# A helical minibinder against an archaeal thioredoxin family protein

The starting design is a 92-residue helical minibinder that rests mainly through its second, third and fifth helices on a thioredoxin family protein from Archaea.

Target sequence: MTKPKVTVFTMPQCPKCPAAKELVKQVGESLDIDIEEVDIKEDMVKGLQFGVASTPSVAVNEKLISRGEVPDREELIAQIKRAIG

Starting design: GKRIKKVYKKAKKKKKMYDSGNPEKVEKEMQKMVKKMSKKKLKKLNKAGKKADEVKEDLSEEAFEKFFEKNEDLKDFNEEEQLLFILYILIL

Modelled complex:
Amino acid sequence: MTKPKVTVFTMPQCPKCPAAKELVKQVGESLDIDIEEVDIKEDMVKGLQFGVASTPSVAVNEKLISRGEVPDREELIAQIKRAIG
Amino acid sequence: GKRIKKVYKKAKKKKKMYDSGNPEKVEKEMQKMVKKMSKKKLKKLNKAGKKADEVKEDLSEEAFEKFFEKNEDLKDFNEEEQLLFILYILIL
């Protein structure tokens, strides 16, 4: 069993980013995950390596599950459970 | 300098494709470009990205030309690497 990493890609002046971060935090309270937040203005390369050009974006391990929007809660949970195995 | 004009024009064309068509395709193209870059150039790309506020107020060809002339870290970037930087800043 592996512990999935969930990455939230943000940047300054991102109105929807707080909601995405809160959603991921809430999901992490019930599922055993590592949470990483990446500011793509500070780490342009990591954003590019994941194929991120808009925020918020959320990845489970290396797979983007939402691009430029807050992910659907149930879809996020489903993707995390798939990554656990 | 002299190559930035051509690269900037190409970047603007891809930005239009991003805005009006298939943003995921453009994102995947940029992902492939960054995958080819050496670790040393990736560090330089990040350092330049942190300074990009100098260009974001204008986003003109001239602003990018001045930015590239001013930043020693970008001196050895080839046309593809220059394209990647300009395009990403235009999208952000």

The site centres on a short target helix bearing Met44, Val45 and Leu48, which meet hydrophobic side chains from all three of these binder helices. On one flank, the binder's third helix reaches the charged target loop containing Lys41, Glu42 and Asp43. On the other, its second helix lies against the target's Gly51–Ala53 loop and Arg67, on a strand.

All structures and effects on binding described here are computed estimates, untested by experiment. Each round makes substitutions in the best design so far, called the template.

## The central helix and its flanks

Round 1 combines Y18F in the binder's first helix with Y88H in its fifth, and the modelled interface is essentially unchanged. Phe18 meets the target's Ala53 as Tyr18 does. Tyr88 touches the target's Met44, Leu48 and Ala53 and hydrogen bonds to the Val52 backbone, whereas the shorter His88 retains only Met44. The contacts do not explain why this costs so little. Neither substitution is kept.

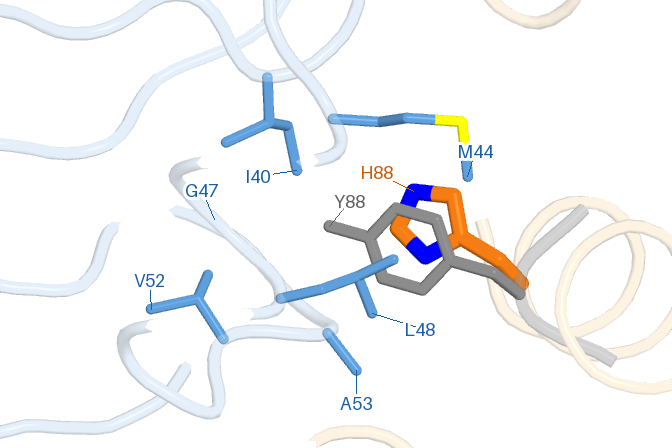
Y88H beside target Met44, Leu48, Val52 and Ala53, with the old side chain gray, the new one orange and target residues blue. These views use one predicted model apiece and draw its polar contacts as dashes; the text counts only contacts that most of the models share.

With M30G in round 2, the modelled interface deteriorates. Met30, in the second helix, lies against the target's Leu48, while glycine makes no lasting contact. Lost hydrophobic packing is a likely cause, and glycine may also loosen the helix.

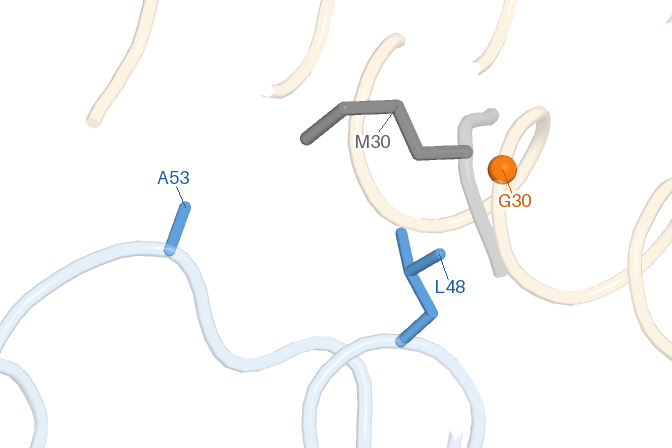
M30G with target Leu48 and Ala53.

Round 3, K50A, leaves the modelled interface much as it was. Lys50, in the third helix, rests on the target's Glu42, and alanine only grazes Lys41 and Glu42. The lysine appears to contribute little despite its complementary charge, though it stays in the template.

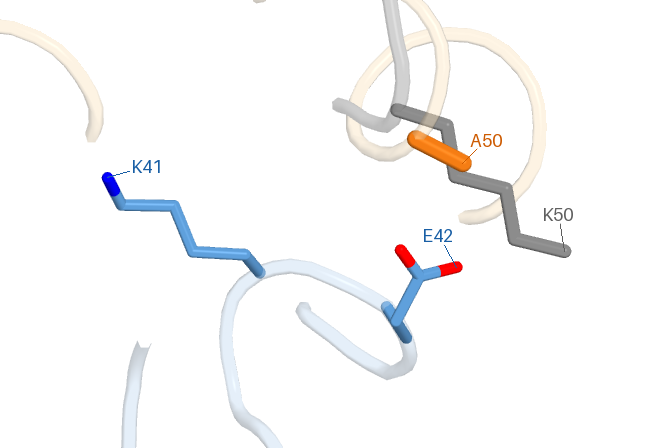
K50A with target Lys41 and Glu42.

F85V in round 4 also makes no appreciable difference to the modelled interface. Phe85, in the fifth helix, touches the target's Met44, which valine no longer steadily reaches. Binder Leu84 and Tyr88 lose contacts too, but Glu27 gains hydrogen bonds to the target's Ala53 backbone and Ser54, perhaps in compensation. Phe85 is retained.

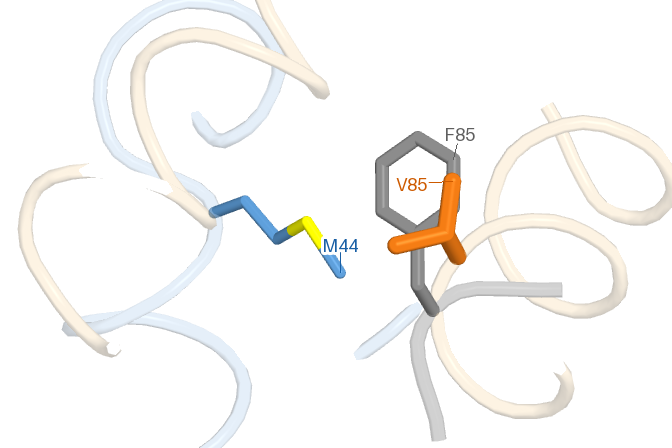
F85V with target Met44.

Round 5 pairs V34L in the second helix with D53E in the third, and the modelled interface holds steady. Both lengthen a side chain while preserving its chemistry. Leu34 still meets the target's Leu48 and Gln49, and Glu53 keeps the salt bridge to target Lys41, although binder Glu24 loses its bridge to Arg67. The pair is set aside.

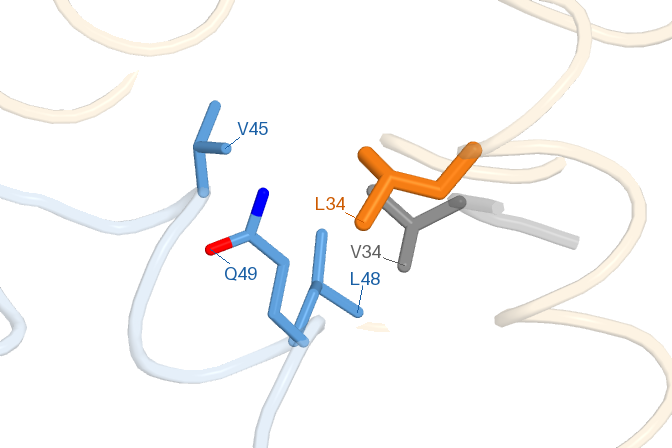
V34L with target Val45, Leu48 and Gln49.

In round 6, L45M improves the modelled interface. Leucine and methionine at this third-helix position both touch the target's Met44 and Val45, so the longer, more flexible chain may simply fit that surface better. Elsewhere, the backbone of binder Lys50 gains a hydrogen bond to target Lys41, while binder Glu24 and Tyr88 lose some packing. Met45 enters the template.

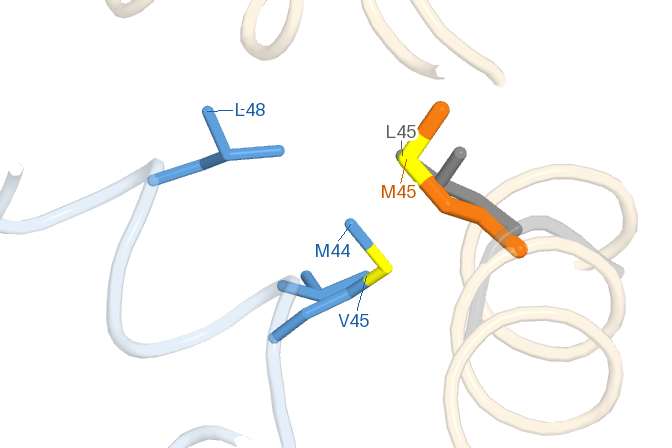
L45M with target Met44, Val45 and Leu48.

Round 7 makes Y88N, and the modelled interface deteriorates sharply. Asparagine still reaches the target's Met44 and Leu48 but gives up tyrosine's packing and backbone hydrogen bond at Val52. Histidine also lacks that bond and is tolerated in round 1, alongside Y18F, so the greater loss may be a flat ring against these hydrophobic side chains.

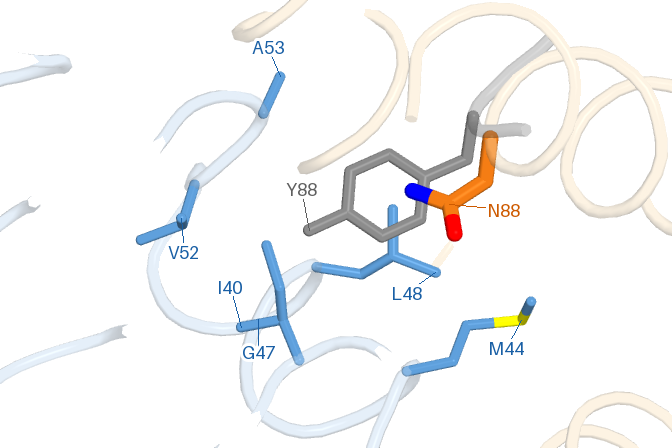
Y88N with target Met44, Leu48, Val52 and Ala53.

## The loops and strand around the helix

The modelled interface deteriorates with G49W in round 8. Gly49, in the third helix, only brushes the target's Lys41 and Met44. Tryptophan packs against both and against Ile40, and hydrogen bonds to the Ile40 and Lys41 backbone, while the binder's Lys50 backbone bond disappears. The added contacts bring no benefit, possibly because so large a ring disturbs the helix's close approach.

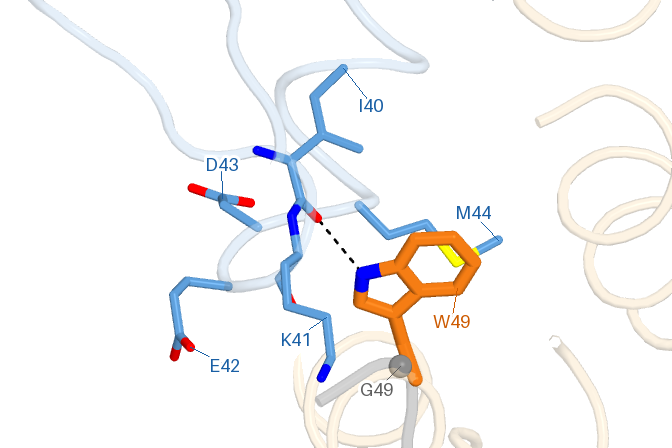
G49W with the target segment from Ile40 to Met44.

Round 9, E24Y, has no clear effect on the modelled interface. In this template Glu24, in the second helix, hardly reaches the target's Arg67. Tyrosine lies against the arginine, a common pairing for aromatic rings, but the Lys50 backbone bond is again lost. Glu24 stays.

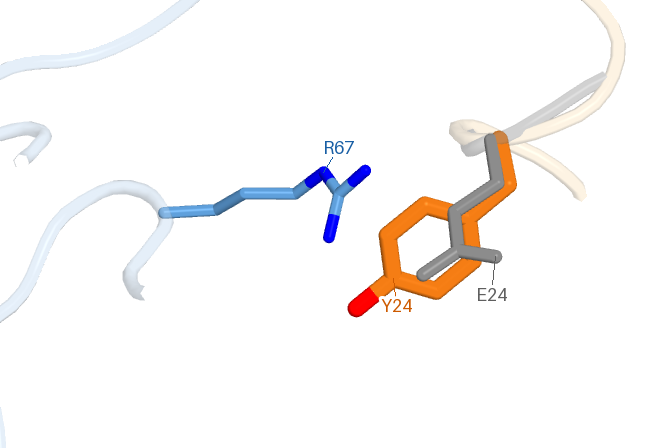
E24Y with target Arg67.

Under I91M, in round 10, the modelled interface deteriorates. Both side chains touch the target's Ala53 from the fifth helix, and binder Gln31 even gains packing on target Gln49 and Phe50. These contacts do not account for the decline.

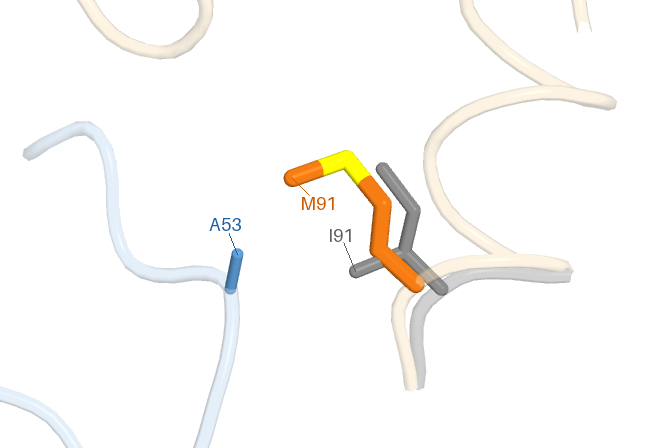
I91M with target Ala53.

Round 11 places I91S at the same site, and the modelled interface deteriorates severely. Serine still touches target Ala53, but contacts shift elsewhere. Binder Glu27 and Gln31 gain packing, Met30 leaves target Leu48, and the hydrogen bonds from Tyr88 and the Lys50 backbone vanish. With the methionine result, this suggests that isoleucine's branched, hydrophobic shape helps position the surrounding helices.

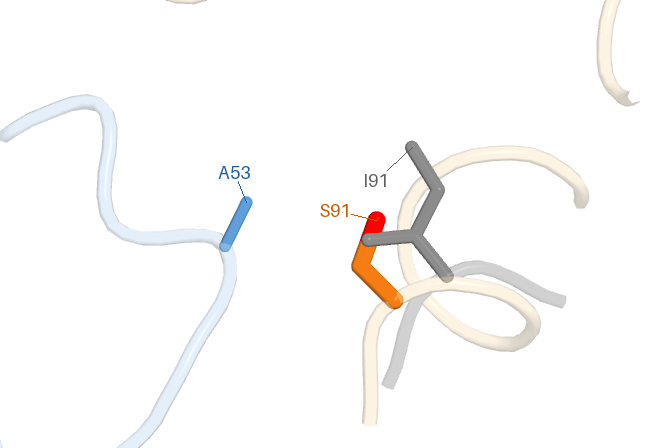
I91S with target Ala53.

Round 12 brings together E27R and D53N, and the modelled interface improves. In the second helix, Arg27 keeps the contact with target Ala53 and packs on Arg67, replacing a salt bridge with neighbouring positive charges. Asn53 trades its predecessor's salt bridge to target Lys41 for packing and a hydrogen bond to that residue's backbone. Binder Tyr88 regains target Ala53 and Leu92 reaches Lys41, while Ile91 loses its contact and Lys50 its backbone bond.

Closer packing may outweigh exposed salt bridges, which compete with water, but neither substitution can be credited alone. Both pass into the template.

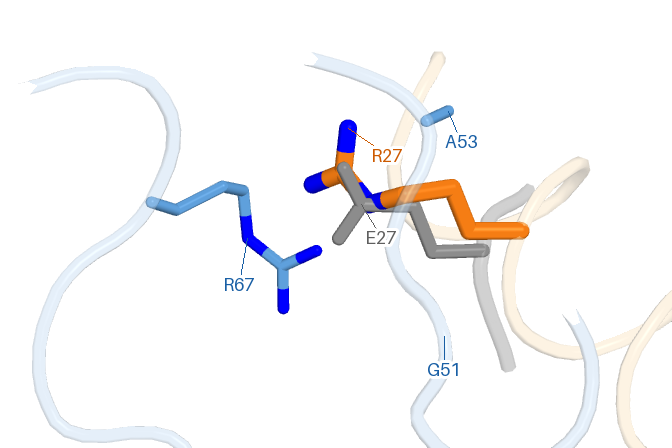
E27R with target Gly51, Ala53 and Arg67.

## The surface from Lys41 to Leu48

N46E, in round 13, causes the modelled interface to deteriorate greatly. Asn46, in the third helix, hydrogen bonds to the target's Asp43 and to the backbone of Met44 and Val45. Glutamate keeps packing on Val45 but loses these bonds and brings a negative charge close to Asp43. Binder Asn53 also lets go of target Lys41. Repulsion probably compounds the loss of a well-fitted amide.

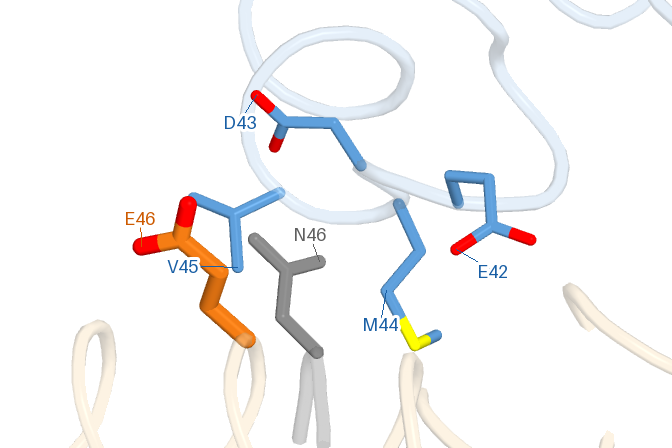
N46E with target Glu42, Asp43, Met44 and Val45.

Round 14 tries N46P, and the modelled interface again deteriorates greatly. The binder can no longer be placed reliably, so no new contacts can be described. Proline cannot supply asparagine's side-chain hydrogen bonds and tends to distort helices, and either could contribute.

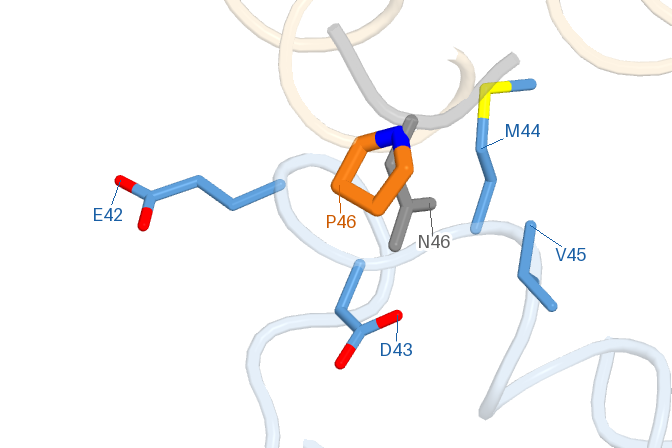
N46P with target Glu42, Asp43, Met44 and Val45.

K50D and F85L arrive together in round 15, where the modelled interface deteriorates. Leu85 preserves the contact with target Met44, but Asp50 only skims target Lys41 and Glu42. Binder Asn53 loses its hold on Lys41, although Glu24 recovers its salt bridge to Arg67. Since alanine is tolerated at position 50, an acid near target Glu42 may matter more than the missing lysine, but the leucine could share the cost.

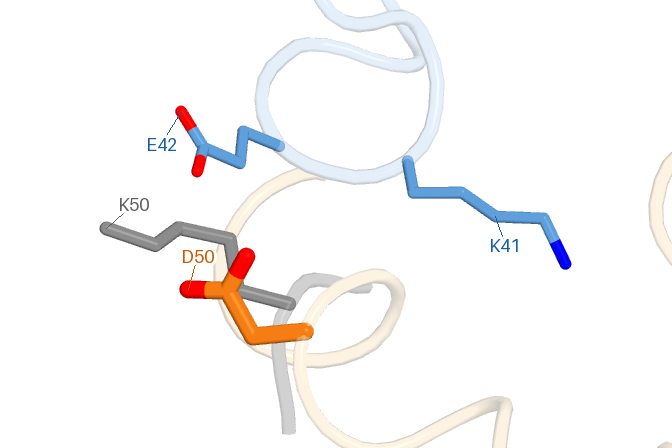
K50D with target Lys41 and Glu42.

Round 16 introduces M45F, which improves the modelled interface. In the current template, binder Met45 touches only the target's Val45, whereas phenylalanine spans Met44, Val45 and Leu48. A broad, rigid ring plausibly covers this hydrophobic face more completely than leucine or methionine. Phe45 is carried forward.

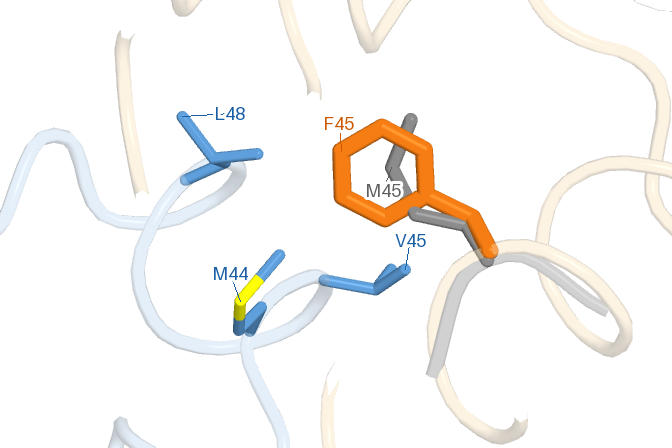
M45F with target Met44, Val45 and Leu48.

In round 17, M30V with N46H makes the modelled interface deteriorate drastically, and no dependable binding arrangement emerges. Valine shortens the side chain that meets target Leu48, while histidine puts a bulkier ring where the amide bonds to target Asp43 and the adjacent backbone. Both positions have proved sensitive on their own, so the effect cannot be assigned to either.

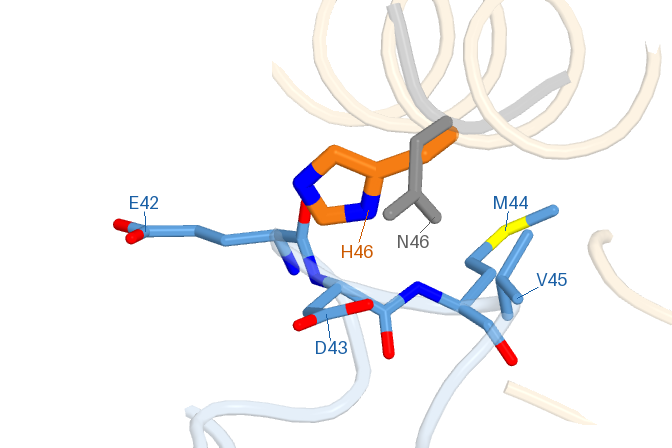
N46H with target Glu42, Asp43, Met44 and Val45, the variant laid onto the earlier design's pose.

F85V returns in round 18, and this time the modelled interface deteriorates. Valine again falls short of the target's Met44, and binder Ile89 loses its contact with that methionine too. The compensating Glu27 hydrogen bonds of round 4 do not appear, as that position now holds arginine. The cost of a substitution evidently can depend on the template.

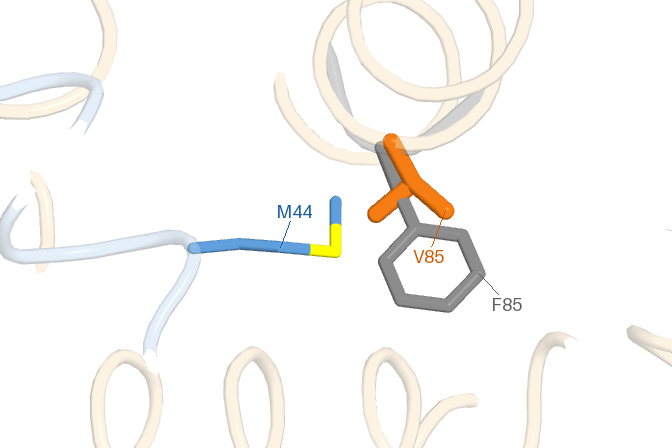
F85V with target Met44.

Round 19 couples Y18S with N46Q, and the modelled interface deteriorates steeply. Ser18 loses tyrosine's contact with target Ala53. Gln46 touches target Asp43 but makes none of asparagine's hydrogen bonds, suggesting that an extra methylene misplaces the amide. Binder Arg27 and Tyr88 also leave Ala53, and Phe85 leaves Met44. Either substitution may contribute, and neither is kept.

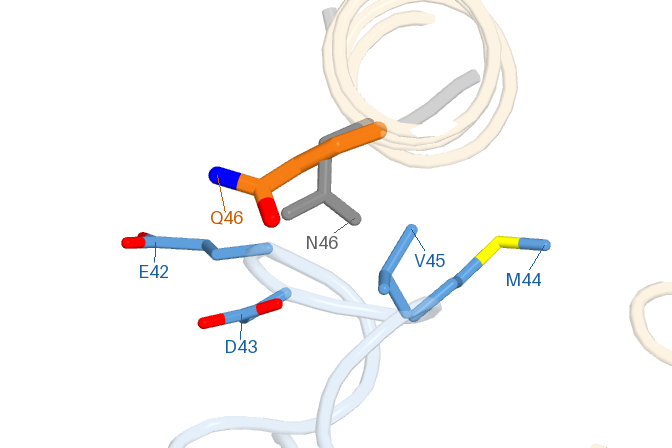
N46Q with target Glu42, Asp43, Met44 and Val45.

## The interface as a whole

The best design is the template from round 16, which differs from the start by E27R, L45F and D53N. Its modelled interface is greatly improved and is predicted with confidence.

Final design: GKRIKKVYKKAKKKKKMYDSGNPEKVRKEMQKMVKKMSKKKLKKFNKAGKKANEVKEDLSEEAFEKFFEKNEDLKDFNEEEQLLFILYILIL

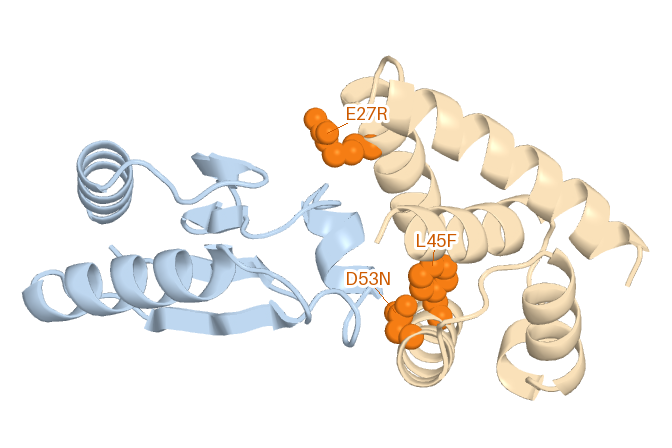
The final complex, with the target pale blue, the binder pale orange and side chains that differ from the start shown as orange spheres.

The predictions favor broad hydrophobic coverage of the target's Met44, Val45 and Leu48. On the binder, this means phenylalanine at 45, methionine at 30 and a ring at 88, where tyrosine also bonds to the target's Val52 backbone. Phe85 helps cover Met44 in the refined design, and isoleucine is preferred at 91, perhaps as structural support.

Beside this patch, the predictions favor asparagine at binder position 46, whose short amide engages target Asp43 and the Met44 and Val45 backbone. Every variant replacing it fares far worse. At the flanks, Arg27 and Asn53 are favored as a pair, packing on target Arg67 and Lys41 without salt bridges, while binder positions 24 and 50 allow some latitude.

The models argue against glutamate or proline at binder position 46, tryptophan at 49, glycine at 30 and small polar residues at 88 or 91. An acid at 50, facing the target's Glu42, may also be best avoided.